# Substitutions in a minibinder against a DUF4936 family protein

An exposed phenylalanine stands out on the strands of the target, a DUF4936 family protein, with tyrosines, methionines and charged residues nearby. The binder is a helical protein of 67 residues.

Target sequence: MSDHLYVYFKVPDDRAAEALPHWHRWMETVAEATGVGGTLMRRPETRAGLQTWMECYADVPPAFDAALDGLWRQSGLTQWISGERMSERFVDLDVL

Starting binder: GLTEEEIERFLILVMIAKHWFDRLWEKLRGKVTREELMEMVAALMRKKDPDVPDWAVDEFKSAVRNS

Co-folded model of the target and the binder:
């Protein structure tokens, strides 16, 4: 049974282009530290001047959330986010 | 009706469901049909958020069928 972790947040539209290379480096850092490569996605719509970004991590080990949080606290990337960084964990169904 | 926050919550769930579907499909093709997996993920959406409206589940299903 594997878990998926989805992390989402708001990025001001007028800063998104500047923030994006920081997120590419961030997700490379996460992959190097944890072995888990992620995908960065966003919704196509901008609402109230904000983009919704999502970091998608598949097949995460049990300790991944704590490792991600520790790395995040050192990243300095909170400056680019409007509001909270939210997460949702999904477990695989037992599909046989 | 729904607030903007509620609509956004459900659209986030659609994004997650579609990504989750794509990852599971890579693992389960040959064992299940795309329609079977789509219905299983739709059920998970309702389990994760029992208030999810039918239009959001339909949006997920549309995304699967158009990919």
């Amino acid at each position: 049974m594997s878990d998926h972790l989805y992390v989402y947040f708001k990025v001001p539209d007028d800063r998104a282009a500047e923030a994006l290379p920081h997120w590419h480096r961030w997700m490379e850092t996460v992959a190097e530290a944890t072995g888990v490569g992620g995908t960065l996605m966003r919704r196509p719509e901008t609402r109230a001047g904000l983009q919704t970004w999502m970091e998608c991590y598949a097949d995460v080990p049990p300790a991944f959330d704590a490792a991600l949080d520790g790395l995040w606290r050192q990243s300095g990337l909170t400056q680019w986010i409007s509001g909270e960084r939210m997460s949702e964990r999904f477990v695989d169904l037992d599909v046989l | 009706g729904l607030t903007e926050e509620e609509i956004e919550r459900f659209l986030i769930l659609v994004m997650i469901a579609k990504h989750w579907f794509d990852r599971l499909w890579e693992k389960l093709r040959g064992k299940v049909t795309r329609e079977e997996l789509m219905e299983m993920v739709a059920a998970l959406m309702r389990k994760k958020d029992p208030d999810v409206p039918d239009w959001a589940v339909d949006e997920f299903k549309s995304a699967v069928r158009n990919s």

Every structure and change in binding here is computed, and none is confirmed by measurement. Each variant is built on and compared with the best design so far, called the template.

## I12V/I16L

The binder's Ile12 and Ile16 lie in helix 1, their contacts unknown because the starting design cannot be placed reliably. Would I12V/I16L tighten or loosen the grip?

Loosen it, the prediction says. Placement remains uncertain, so contacts cannot explain why. The starting design stays the template.

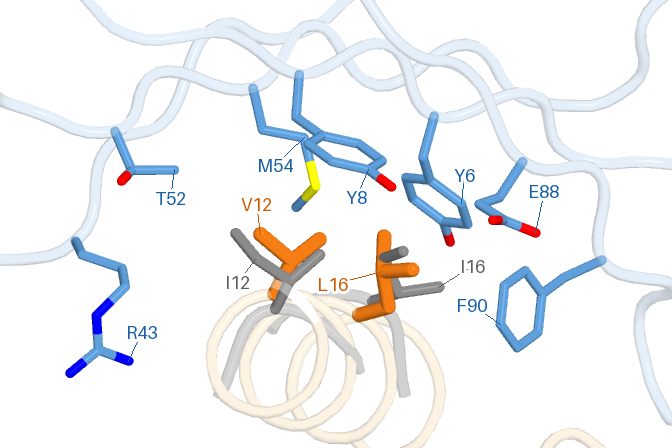
I12V/I16L, with old side chains gray, new ones orange and target residues, including Tyr6, Tyr8 and Phe90, blue. The close-ups each come from a single predicted structure, whose polar contacts are dashed; a bond that most other predictions lack is treated as absent in the text.

## L24Q

The binder's Leu24, also in helix 1, has no dependable contacts. True or false: L24Q would outperform the template.

True, by a large predicted margin, and it becomes the template. The binder now has a definite position, with Gln24 hydrogen-bonding to the target's Asp92 and Leu93 backbone while resting against Leu93. Its amide probably supplies an anchor that leucine cannot.

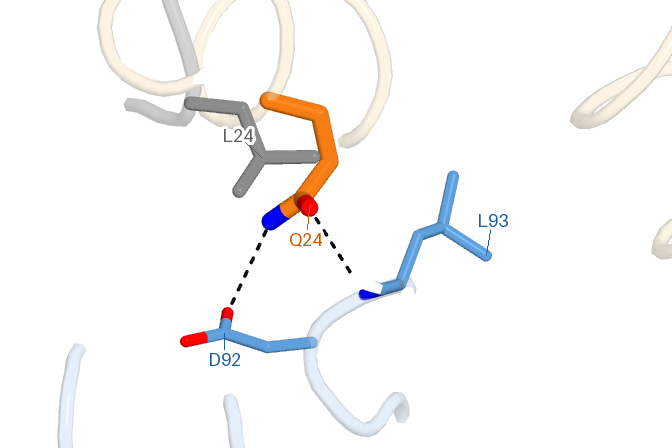
L24Q beside target Asp92 and Leu93.

## L13I/L37F

The binder's Leu13 (helix 1) grazes target Phe90, and its Leu37 (helix 2) grazes target Leu93. Does L13I/L37F compromise binding?

Yes, predicted binding suffers, so both leucines stay. Ile13 has no lasting contact, while Phe37 packs against Leu93. Binder Arg9 gains a salt bridge to target Glu88, but Gln24 loses its bond to the Leu93 backbone, and some packing against target Arg42 and Arg43 disappears. Either substitution might shift helix 1.

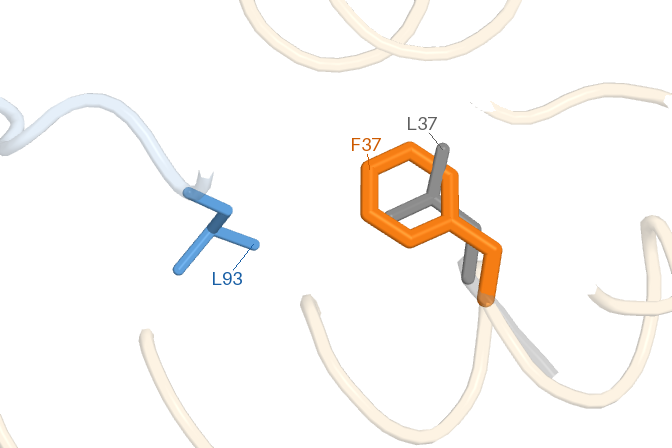
L37F beside target Leu93.

## I12L

The binder's Ile12 rests against target Tyr8 and Thr52. Does I12L hold on more tightly?

Seemingly not; its modelled grip loosens, and isoleucine stays. Leu12 keeps Tyr8 but loses Thr52, and binder Ile16 parts from target Glu88. The two side chains are equal in size, so shape probably matters here.

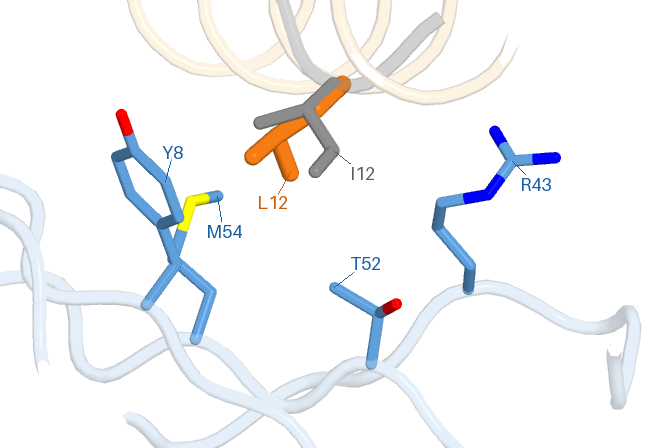
I12L among target Tyr8, Arg43, Thr52 and Met54.

## W20F

The binder's Trp20, in helix 1, contacts target His4, Phe90, Val91 and Asp92, and its backbone hydrogen-bonds to target Tyr6. What is the call on W20F: keep, cut or indifferent?

Keep; predicted binding improves greatly, giving a new template. Phe20 trades Asp92 for Leu93 and retains the rest, while binder Lys27 settles against Asp92. The smaller ring seems to fit this largely nonpolar spot better.

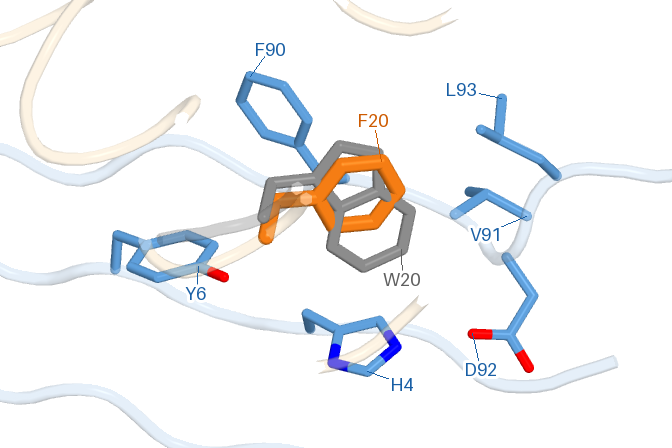
W20F among target His4, Tyr6, Phe90, Val91, Asp92 and Leu93.

## M40R

The binder's Met40, in helix 2, lies against target Leu93 and Val95. True or false: M40R binds less tightly than the template.

False; computed binding is roughly equal, and methionine stays. Arg40 touches target Leu93 and Leu96 and hydrogen-bonds to the Asp94 backbone. Binder Leu28 and Val32 lose Val95, so gains and losses may cancel.

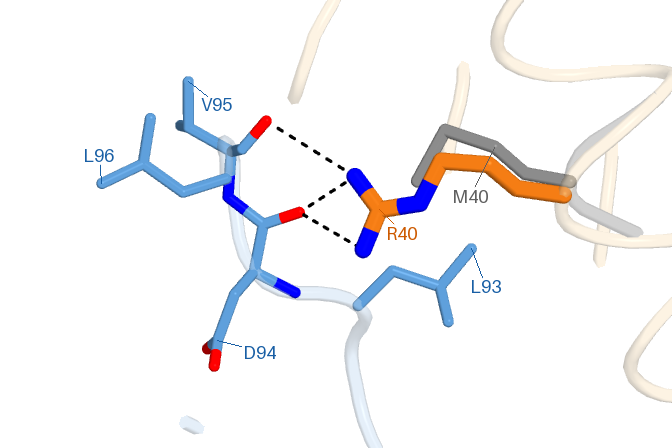
M40R beside target Leu93, Asp94, Val95 and Leu96.

## M40I

Isoleucine now replaces the same methionine beside target Leu93 and Val95. Would M40I tighten or loosen the grip?

Loosen it, and sharply, in the prediction, so it is dropped. Ile40 keeps Leu93, but both it and binder Val32 lose Val95, while binder Arg23 and Gln24 gain target His4. Since unbranched arginine is tolerated, branching near the backbone may disturb the packing of the helices.

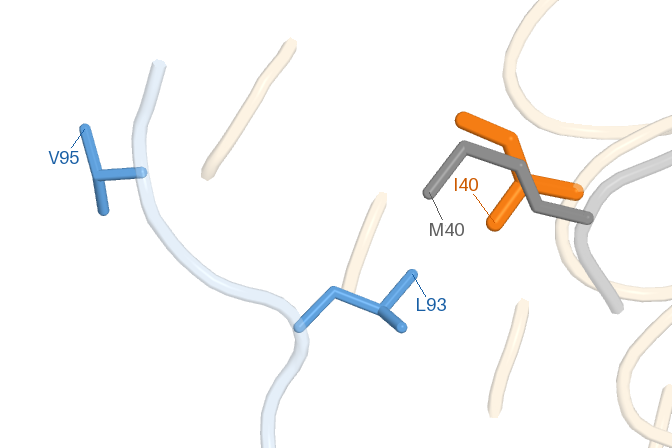
M40I beside target Leu93 and Val95.

## Q24L

The binder's Gln24 hydrogen-bonds to target Asp92 and the Leu93 backbone. True or false: with Phe20 in place, Q24L would outperform the template.

False; it is expected to underperform badly, and glutamine stays. Leu24 still touches Leu93 but forms neither bond, and binder Phe20 and Lys27 lose packing against Leu93 and Asp92, respectively. This supports the idea of a polar anchor.

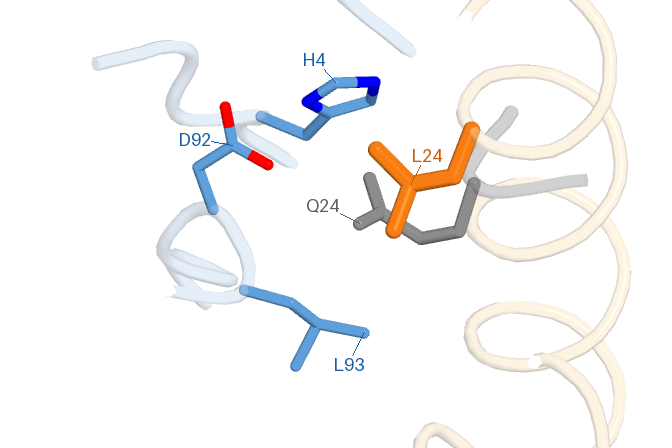
Q24L near target His4, Asp92 and Leu93.

## F20R

The binder's Phe20 nestles among target His4, Phe90, Val91 and Leu93. Does F20R compromise binding?

Yes, severely, as modelled, so the template stands. Arg20 lies against target Tyr6 and Phe90 and bonds to the Val91 backbone, but loses His4, Leu93 and the backbone bond to Tyr6. Binder Gln24 also loses its bond to target Asp92. A flexible, charged chain probably fills the ring's space poorly.

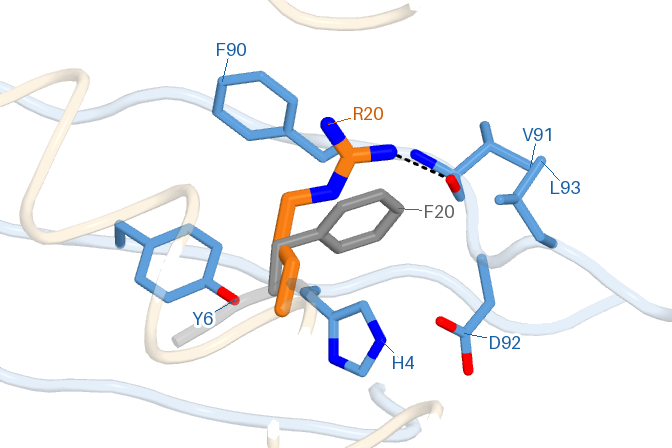
F20R among target His4, Tyr6, Phe90, Val91 and Leu93.

## R23N

The binder's Arg23, in helix 1, only brushes target His4 and Ala58. Does R23N hold on more tightly?

Seemingly not; its predicted grip stays similar, and arginine remains. Asn23 skims the same residues plus target Asp59 and Asp92. Neither side chain engages firmly, which may explain the tie.

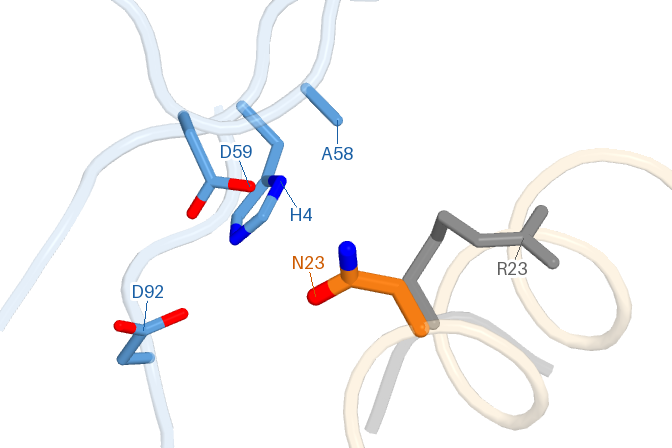
R23N near target His4, Ala58, Asp59 and Asp92.

## K27H

The binder's Lys27, in helix 1, forms salt bridges with target Asp59 and Asp92. Keep K27H, cut it, or stay indifferent?

Cut; computed binding worsens. His27 finds no steady partner. Shorter and mostly uncharged, histidine is probably unable to bridge these acidic loop residues.

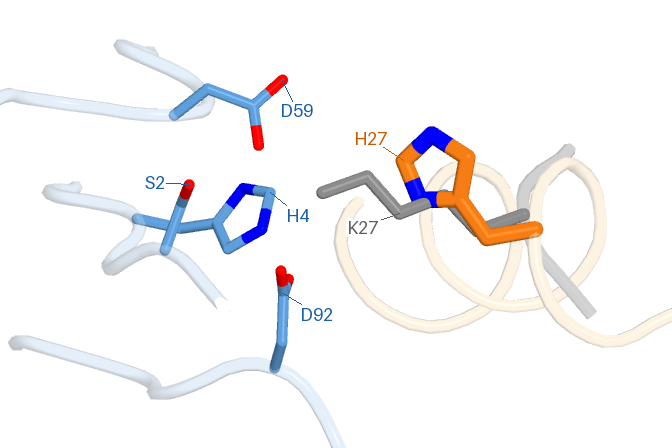
K27H near target Ser2, His4, Asp59 and Asp92.

## Q24N/K31H

The binder's Gln24 bonds to target Asp92 and Leu93, and its loop residue Lys31 leans on target Val95. True or false: Q24N/K31H binds less tightly than the template.

True, far less tightly by prediction, and neither is kept. Asn24 merely brushes target His4 and Leu93, and His31 grazes target Leu96. The shorter amide plausibly falls short of its hydrogen-bond partners, although K31H may share responsibility.

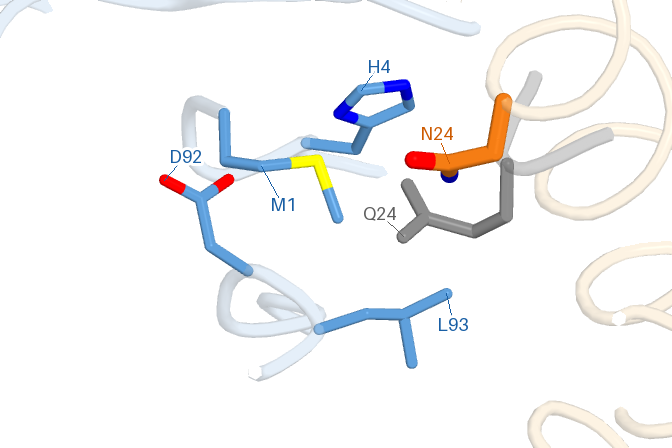
Q24N near target Met1, His4, Asp92 and Leu93.

## L11G

The binder's Leu11, in helix 1, lies along target Arg43. Would L11G tighten or loosen the grip?

Neither, the prediction suggests, so leucine stays. Gly11 hardly reaches Arg43, and binder Glu8 loses its salt bridge to that arginine. These contacts apparently contribute little.

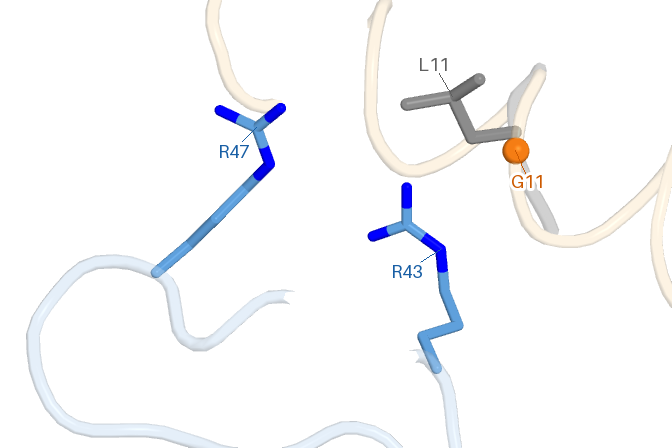
L11G near target Arg43 and Arg47.

## E8D/I16M

In helix 1, the binder's Glu8 forms salt bridges with target Lys10 and Arg43 and hydrogen-bonds to Thr52. Binder Ile16 touches target Tyr6, Met54, Glu88 and Phe90. True or false: E8D/I16M would outperform the template.

True, it is predicted to bind better and becomes the template. Asp8 keeps both bridges but loses Thr52, Met16 keeps the same partners, and binder Met15 leaves target Arg42. Flexible methionine might fit the strands more closely, but the contacts do not explain the gain, and neither substitution is tested alone.

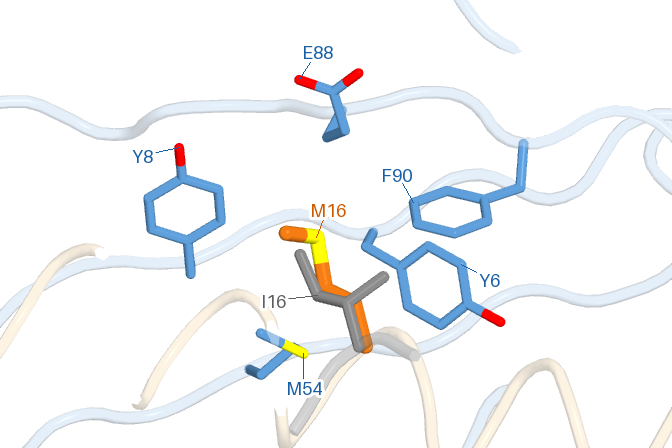
I16M among target Tyr6, Tyr8, Met54, Glu88 and Phe90.

## F20V

The binder's Phe20 now contacts target His4, Phe90, Val91, Asp92 and Leu93. Does F20V compromise binding?

Yes, modelled binding weakens, and phenylalanine stays. Val20 touches target Tyr6, Phe90 and Leu93 but misses His4, Val91 and Asp92, and binder Gln24 loses its bond to Asp92. Valine is probably too small to span the patch.

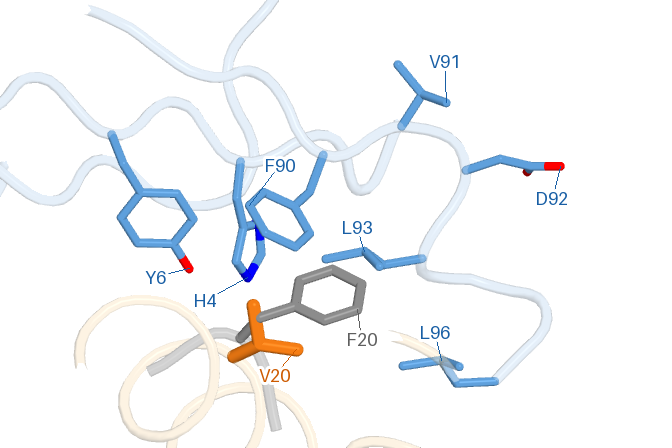
F20V among target His4, Tyr6, Phe90, Val91, Asp92 and Leu93.

## M40A

In this template, the binder's Met40 rests against target Leu93 alone. Does M40A hold on more tightly?

Seemingly not; its computed grip is similar, and methionine stays. Ala40 scarcely reaches Leu93, so bulk appears dispensable here, consistent with isoleucine's problem being its branched shape.

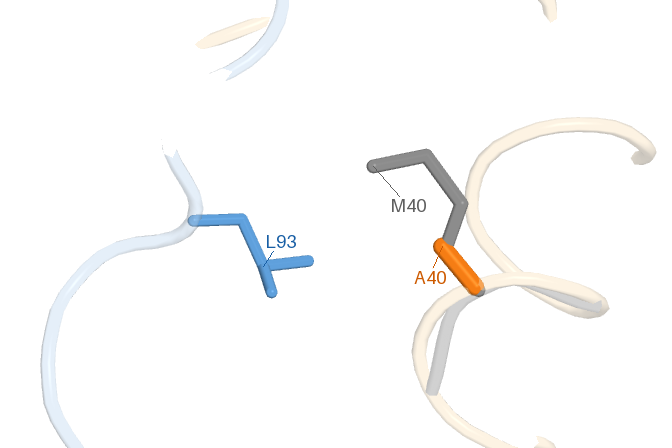
M40A beside target Leu93.

## The design with E8D/I16M/W20F/L24Q

The best design overall carries these four substitutions. It has a confidently modelled interface and is predicted to bind far better than the start.

Final binder: GLTEEEIDRFLILVMMAKHFFDRQWEKLRGKVTREELMEMVAALMRKKDPDVPDWAVDEFKSAVRNS

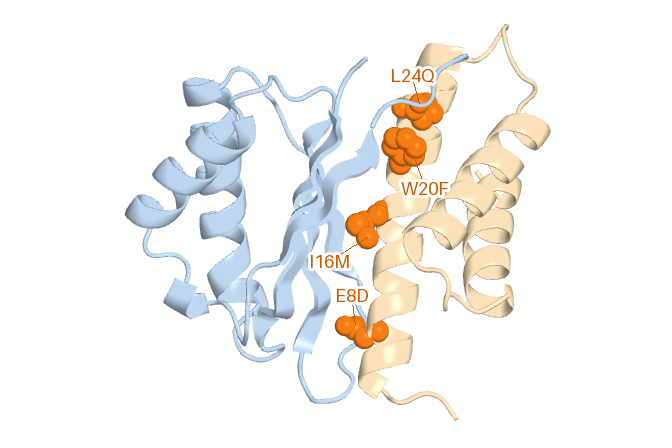
The final complex, with the target pale blue, the binder pale orange and side chains that differ from the start as orange spheres.

The predictions favor a binder whose helix 1 lays nonpolar side chains across the target's strands. Position 20, beside target Phe90, does best with phenylalanine, ahead of tryptophan, valine or arginine. Position 12 prefers isoleucine to leucine against target Tyr8 and Thr52. Met16 on the strands and Asp8 beside target Lys10 and Arg43 are favored as a pair.

At the target's loops, the predictions favor polar side chains with reach: glutamine at binder position 24 to bond with target Asp92 and the Leu93 backbone, and lysine at 27 to bridge target Asp59 and Asp92. Binder positions 11, 23 and 40 are more forgiving. The single substitutions predicted to cost most, and so best avoided, are arginine at 20, leucine at 24 and isoleucine at 40.